User: The target is a bacterial coiled coil domain-containing protein: MTNREAYKQKLEAELEIVEAKIAQLRAAAKSKSADAHVEYNRRLEQLEEKLDAAKARLSEIGDATEETWEGMKAGAESAWASISESVKEAFADSPEAPKH

The starting binder is an antibody Fv: VH: EVQLVESGGGLVQPGGSLRLSCAASEFTSSYYGMSWVRQAPGKGLEWVSVIGYVGKTYYADSVKGRFTISRDSSKNTLYLQMNSLRAEDTAVYYCAREKSFPYLAYWGQGTLVTVSS VL: DIQMTQPPSPLFASVGDRVTITCRASQSILYYLAWYQQKPGKAPKLLIYKASKLQSGVPSRFSGSGSETEFTLTISSLQPDDFATYYCQQVDEYPWTFGQGTKVEIK

Modelled complex:
Amino acid sequence: MTNREAYKQKLEAELEIVEAKIAQLRAAAKSKSADAHVEYNRRLEQLEEKLDAAKARLSEIGDATEETWEGMKAGAESAWASISESVKEAFADSPEAPKH
Amino acid sequence: EVQLVESGGGLVQPGGSLRLSCAASEFTSSYYGMSWVRQAPGKGLEWVSVIGYVGKTYYADSVKGRFTISRDSSKNTLYLQMNSLRAEDTAVYYCAREKSFPYLAYWGQGTLVTVSS
Amino acid sequence: DIQMTQPPSPLFASVGDRVTITCRASQSILYYLAWYQQKPGKAPKLLIYKASKLQSGVPSRFSGSGSETEFTLTISSLQPDDFATYYCQQVDEYPWTFGQGTKVEIK
């Protein structure tokens, strides 16, 4: 396993974790009144957009050579830091936060 | 431009098997969710199966246990292995790729599978 | 499974008409809905994703609205190219399901 392949596998594992958290947020949204759905849908959409951007960075690393991939790490790390922050915001407390 | 080309359709008897292929070009197929969608003659669309970005697979109940979706990253090709075929599996089978999170923006032109005695 | 219900085909319309096609989900799917257009002998074409987002290259006369269980595709002024069958699809829960389709035919 190359260093590029190892880094790619790490990011893929993190992607699965984020997808699981999106599933949790969708379930929480559905358990709430319709009034709460607008805020949960906003949180979902923001997180899903960040995830799509991170998938694009992962695709670039997957297509790169062992010589060029390290130049792509900063963009990938920035995208994943943005996802981490968005996950925190999506699960932040609110008046309509999940009660189950 | 993104292209998807299906092949492997044909006439097969009930109980038989076929493997459909979908050759992808202008993108790396292993980094996108990809689906098979079928349409029986004169009927509507039916989602059949998806292989997700990290390789998780899901199936419609009507094909679960009989069909297997897979891909070969080295050939940039998606497959649908169809076993124990039935008359109701007769359809045009489309290969499709997501634009981003599950919306199918890129489609092949389809390959016809006919299951008949 | 989530059932998606569309009006019966055909829906008759004339060029220039405002056409609306409804889609009802058997349970809330939030905004996880797509609309597709299909012409005979052709693959489906994505028109709308996330219930209301217009896909690149799709004319602005197409729009989508709704959330939860009730969704609408609108063609503001029907053109000759728009005589086709339209499908809604939910992508909220597996198995992903399509509506039965609504064929728009010339009146």

Where does it sit?

Model: Across the target's helices, with the heavy chain near Leu15, Glu16 and Asp52 and the light chain near Arg26, Lys30 and Glu48. Binder residues carry H: or L:, target residues have no prefix, and numbering is sequential along each chain. Every structure and effect here is computed by a predictive model, not measured.

User: H:Tyr31 rests against Lys8, Ser59 and Gly62, and L:Glu93 pairs with Lys30. Does changing H:tyrosine 31 to arginine and L:glutamate 93 to isoleucine give a better predicted binder?

Model: No, they are predicted to be on par, so the starting design remains the current lead. H:Arg31 forms a salt bridge with Asp63 but approaches positive Lys8, while L:Ile93 only grazes Lys30. Gains and losses may cancel.

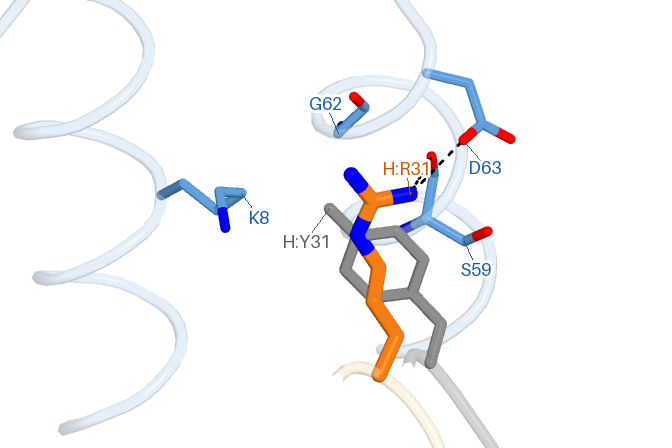
H:tyrosine 31 to arginine, with the old side chain gray, the new one orange, and target Lys8, Ser59, Gly62 and Asp63 blue. The close-ups each come from a single predicted structure, whose polar contacts are dashed; the text follows the consensus of the predictions, so the two can differ.

User: Consider L:leucine 30 to isoleucine with L:tyrosine 31 to arginine. The leucine touches Lys30 and His37; the tyrosine lies along Asn41, Leu44 and Glu45 and hydrogen-bonds to Glu48. Does predicted binding rise, fall or hold?

Model: It falls sharply in the prediction. No reliable pose emerges, so blaming the lost tyrosine contacts is only an inference.

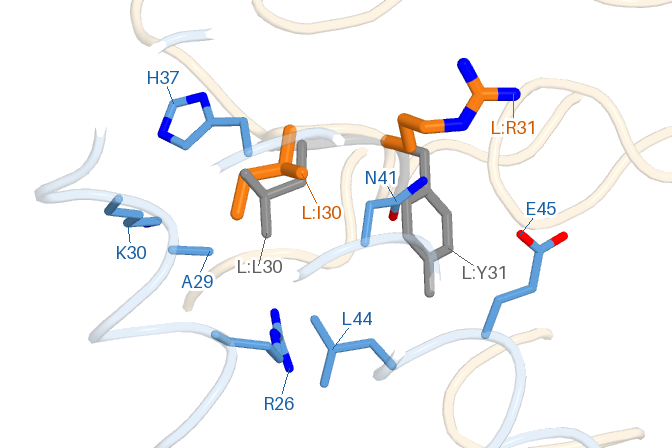
L:leucine 30 to isoleucine and L:tyrosine 31 to arginine, near Lys30, His37 and Leu44.

User: H:Phe101 grazes Arg26, Glu48 and Asp52, while L:Tyr32 lies against Arg26 and hydrogen-bonds to Glu48. Would you expect H:phenylalanine 101 to tryptophan with L:tyrosine 32 to aspartate to loosen the hold?

Model: Yes, the modelled hold loosens greatly, leaving the placement uncertain. Aspartate removes a ring and may repel Glu48, though either change could be responsible.

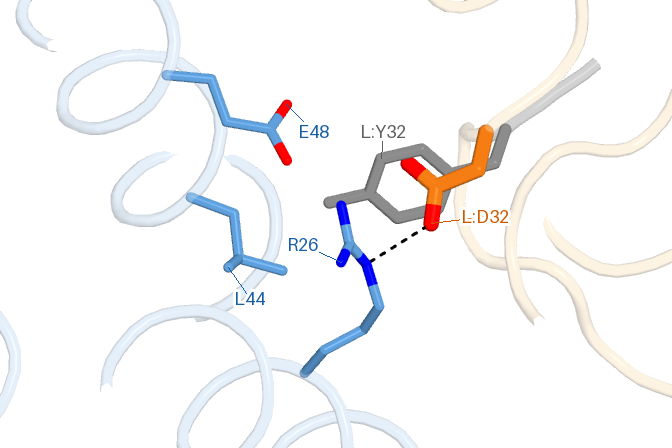
L:tyrosine 32 to aspartate, near Arg26, Leu44 and Glu48.

User: At those same positions, does H:phenylalanine 101 to tyrosine with L:tyrosine 32 to glutamine lose predicted affinity?

Model: Yes, a large loss is predicted, again without a dependable pose. Both variants remove L:Tyr32, which suggests that it matters.

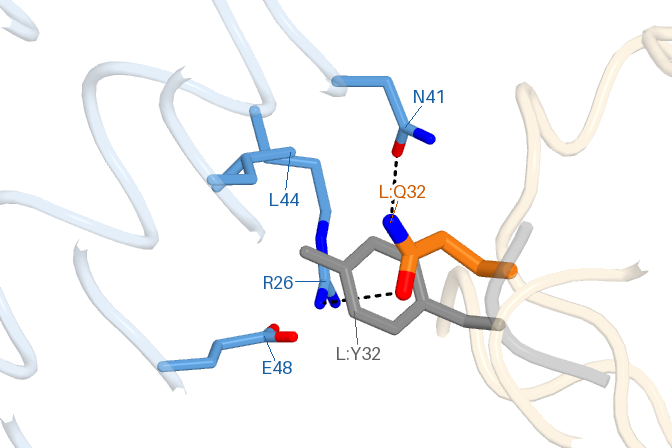
L:tyrosine 32 to glutamine, near Arg26, Asn41 and Glu48.

User: H:Lys56 brushes Glu16, and L:Asp92 forms salt bridges with Arg26 and Lys30. Is H:lysine 56 to asparagine with L:aspartate 92 to glutamine likely to reinforce the interaction?

Model: No, it is predicted to be badly undermined. There are no trustworthy contacts to explain why.

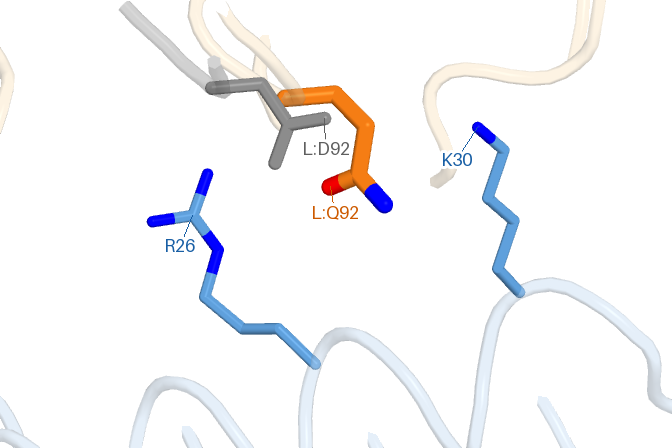
L:aspartate 92 to glutamine, beside Arg26 and Lys30.

User: H:Phe101 makes only glancing contacts, and H:Pro102 has no steady partner. What would you expect H:phenylalanine 101 to methionine with H:proline 102 to tyrosine to do to binding?

Model: Probably strengthen it, and this variant becomes the current lead. H:Met101 settles against Glu48 and Leu51, and H:Tyr102 hydrogen-bonds to Arg26. A flexible nonpolar chain and a far-reaching hydroxyl may both help.

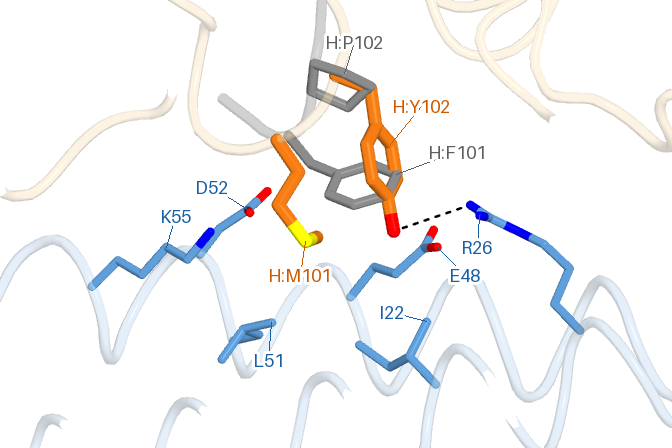
H:phenylalanine 101 to methionine and H:proline 102 to tyrosine, near Arg26, Glu48 and Leu51.

User: H:Lys56 now forms a salt bridge with Glu16. Does H:lysine 56 to phenylalanine make a better predicted binder?

Model: No, a poorer one is predicted. The ring finds no lasting contact, so the charge pair is apparently given up for nothing.

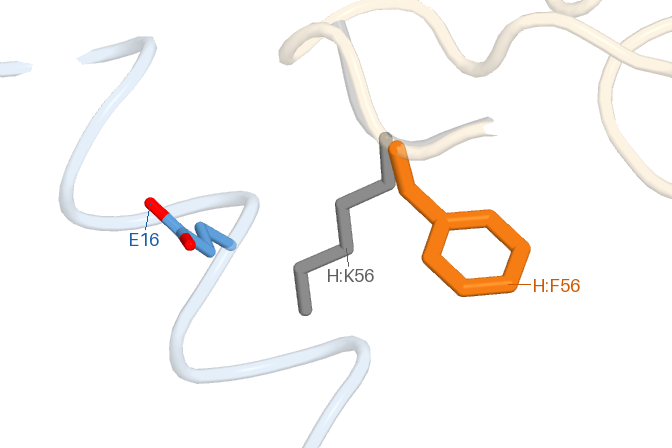
H:lysine 56 to phenylalanine, near Glu16.

User: Consider H:valine 54 to phenylalanine, where valine touches Glu16. Does it raise, lower or preserve computed binding?

Model: It raises computed binding and joins the current lead. The ring reaches Glu12 and Leu15 as well as Glu16. Covering more helix surface probably outweighs the hydrogen bonds lost elsewhere, to Asp63 and Lys8.

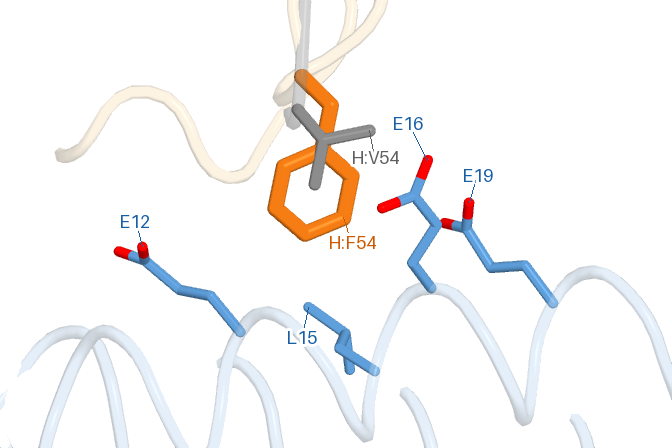
H:valine 54 to phenylalanine, near Glu12, Leu15 and Glu16.

User: Would you expect L:tyrosine 32 to methionine, at the contact with Arg26 and Glu48, to loosen the hold?

Model: Yes, the predicted hold is much looser. Methionine still touches Arg26 but loses Glu48, suggesting that tyrosine's ring and hydroxyl serve to engage both.

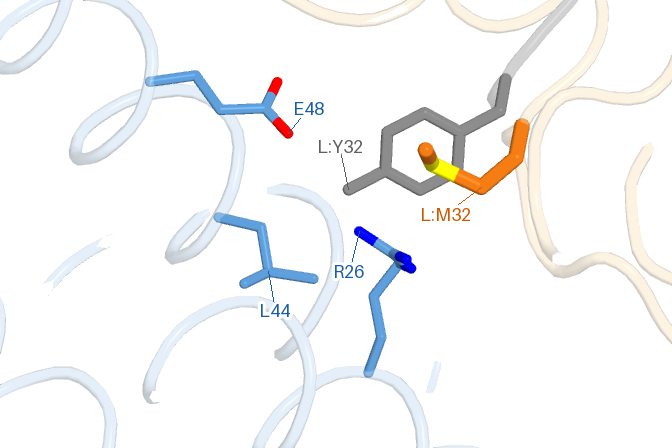
L:tyrosine 32 to methionine, near Arg26 and Glu48.

User: H:Met101 touches Glu48 and Leu51, and H:Tyr102 bonds to Arg26. Does H:methionine 101 to phenylalanine with H:tyrosine 102 to histidine lose modelled affinity?

Model: Yes, modelled affinity drops steeply. H:Phe101 keeps those contacts and adds Ile22, but H:His102 has no steady partner, and the L:Val91 backbone also lets go of Arg26. Poorer engagement of that arginine is a plausible cause.

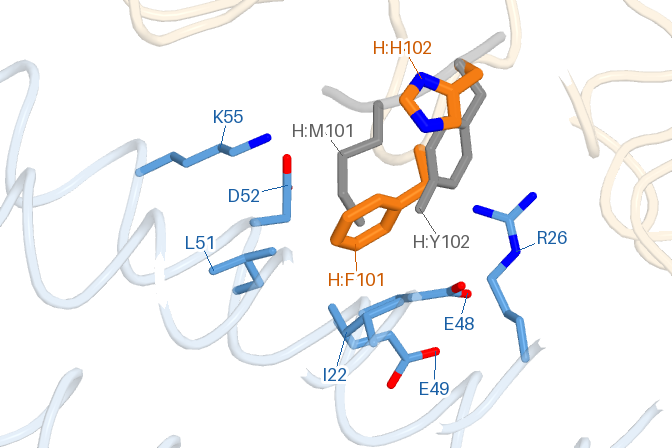
H:methionine 101 to phenylalanine and H:tyrosine 102 to histidine, near Ile22, Arg26 and Leu51.

User: Is L:tyrosine 32 to glutamine on its own, beside Arg26 and Glu48, likely to reinforce the interaction?

Model: No, it is expected to undermine it. Glutamine hydrogen-bonds to Arg26 but misses Glu48, and H:Phe54 slips off Glu12 and Leu15. An amide seems unable to replace the ring.

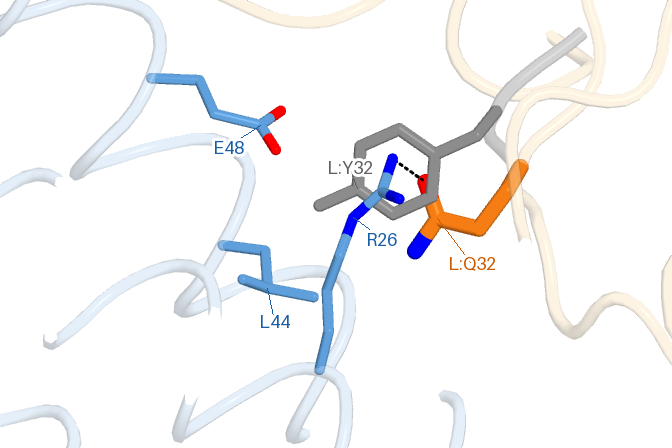
L:tyrosine 32 to glutamine, near Arg26, Leu44 and Glu48.

User: H:Ser100 hydrogen-bonds to Asp52 and, through its backbone, Lys55. What should H:serine 100 to threonine do to binding, alongside L:tyrosine 32 to tryptophan at that same Arg26 and Glu48 contact?

Model: Weaken it greatly, by prediction. Threonine leans on Glu48, Leu51 and Asp52, and tryptophan on Arg26, Ala29 and Lys30. The old hydrogen bonds to Asp52 and Glu48 vanish, and added bulk apparently cannot compensate.

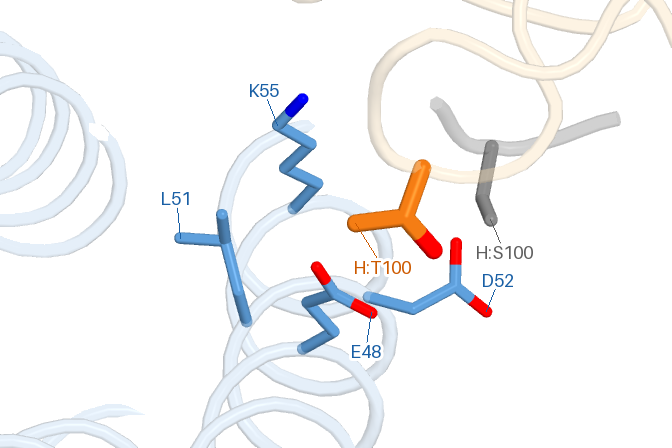
H:serine 100 to threonine, near Glu48, Leu51 and Asp52.

User: H:Tyr32 skims Ala56, and L:Asp92 still pairs with Arg26 and Lys30. Does H:tyrosine 32 to glutamine with L:aspartate 92 to serine give a better predicted binder?

Model: Yes, it is predicted to be better and becomes the current lead. H:Gln32 makes no steady contact, but neighbouring H:Tyr31 gains Leu15 and Lys55. L:Ser92 keeps the backbone bond to Arg26 and hydrogen-bonds to Lys30. Given the earlier glutamine variant, small size may matter more than charge at L:92, though neither change is isolated.

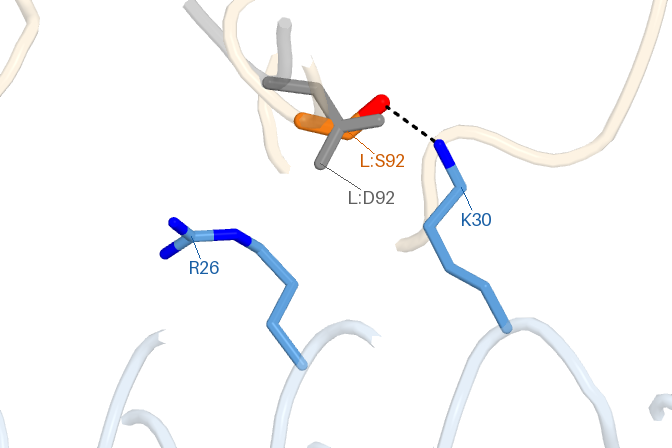
L:aspartate 92 to serine, beside Arg26 and Lys30.

User: Consider H:tyrosine 102 to tryptophan with L:tyrosine 31 to serine. The first tyrosine now bonds to Arg26 and Glu48; the second spans Asn41, Leu44, Glu45 and Glu48. Does predicted binding rise, fall or hold?

Model: Predicted binding falls. Tryptophan covers Ile22, Arg26 and Glu48 without those hydrogen bonds, and serine scarcely reaches Asn41. New salt bridges from L:Lys50 and L:Lys53 seem insufficient to make up the difference.

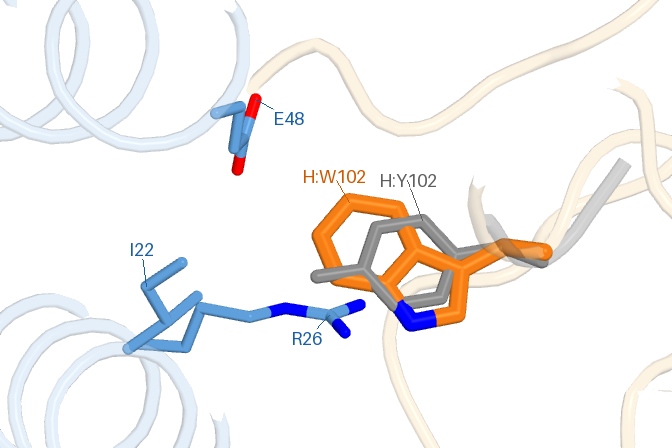
H:tyrosine 102 to tryptophan, near Ile22, Arg26 and Glu48.

User: H:Met101 rests on Glu48 and Leu51, and L:Leu30 on Lys30 and His37. Would you expect H:methionine 101 to lysine with L:leucine 30 to histidine to loosen the hold?

Model: Yes, the computed hold loosens severely. H:Lys101 pairs with Glu19 but sits near positive Lys55. L:His30 bonds to Asn41, while L:Tyr31 loses Asn41 and Leu44. Repulsion and disturbed packing could both contribute.

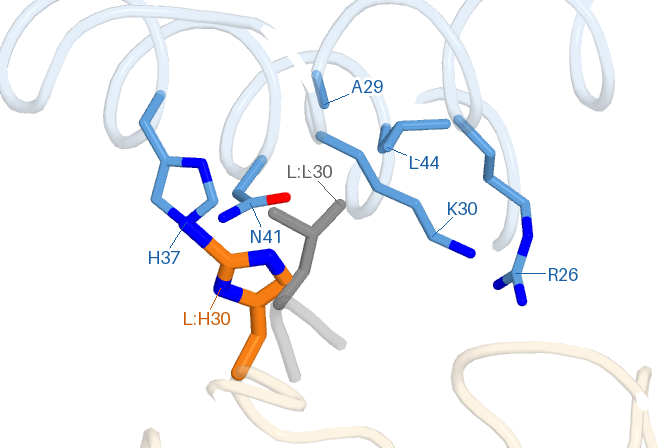
L:leucine 30 to histidine, near Lys30, His37 and Asn41.

User: H:Ser30 brushes Ser59, and H:Ser100 bonds to Asp52. Does H:serine 30 to asparagine with H:serine 100 to glutamine lose predicted affinity?

Model: No, predicted affinity is roughly preserved, and the current lead stays. H:Asn30 only grazes Lys55, and H:Gln100 only grazes Asp52. A hydrogen bond gained between H:Thr28 and Asp63 may offset the loss.

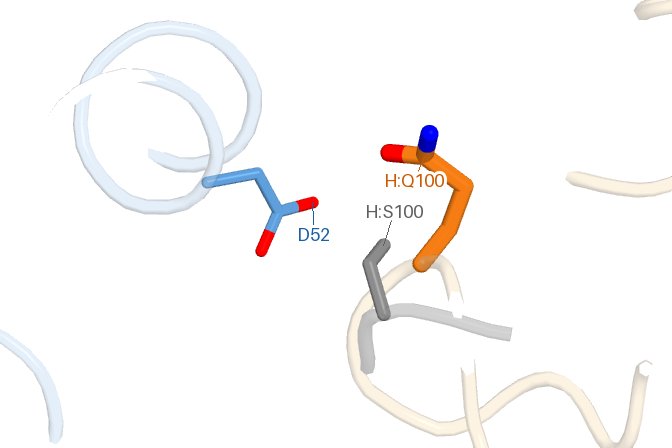
H:serine 100 to glutamine, beside Asp52.

User: L:Glu93 forms a salt bridge with Lys30. Is L:glutamate 93 to lysine likely to reinforce the interaction?

Model: No, it is predicted to be heavily undermined, with no reliable pose. Since neutral isoleucine is tolerated in an earlier pair of changes, repulsion from Lys30 is a likelier cause than the missing bridge alone.

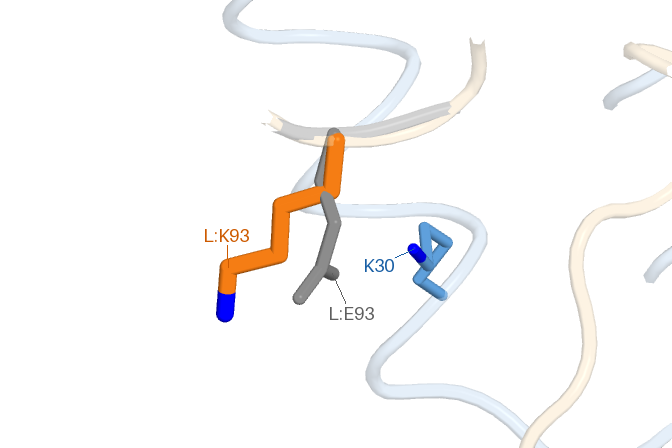
L:glutamate 93 to lysine, laid onto the earlier design's pose beside Lys30.

User: Which design is best overall?

Model: The current lead, which has a confidently modelled interface and is predicted to bind far better than the start: VH: EVQLVESGGGLVQPGGSLRLSCAASEFTSSYQGMSWVRQAPGKGLEWVSVIGYFGKTYYADSVKGRFTISRDSSKNTLYLQMNSLRAEDTAVYYCAREKSMYYLAYWGQGTLVTVSS VL: DIQMTQPPSPLFASVGDRVTITCRASQSILYYLAWYQQKPGKAPKLLIYKASKLQSGVPSRFSGSGSETEFTLTISSLQPDDFATYYCQQVSEYPWTFGQGTKVEIK

It carries H:Gln32, H:Phe54, H:Met101, H:Tyr102 and L:Ser92.

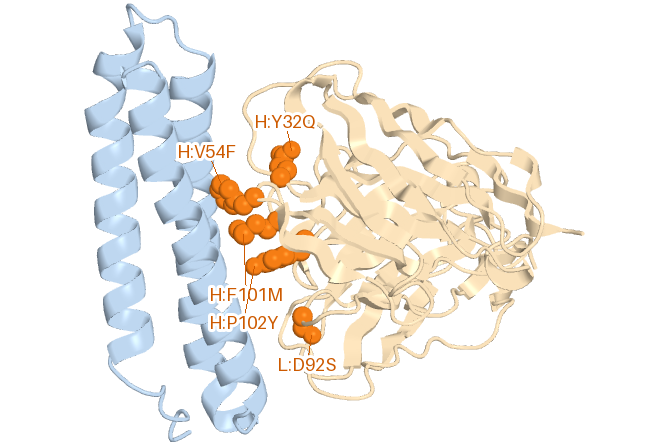
The whole final complex, with the target pale blue, the binder pale orange, and side chains that differ from the start as orange spheres.

User: What does this target want from a binder?

Model: The predictions favor tyrosines around Arg26 and Glu48, where a ring can pack while its hydroxyl forms a hydrogen bond. The case is clearest at L:32; support at L:31 and H:102 comes from paired changes. They also favor an aromatic ring at H:54 over Leu15, a positive H:56 near Glu16, and probably a flexible nonpolar H:101 against Leu51. Near Lys30, they suggest a small polar L:92 and an acidic, or perhaps neutral, L:93.

They argue against replacing L:Tyr32, placing lysine opposite Lys30, or trading the hydrogen bonds to Arg26 and Glu48 for bulk.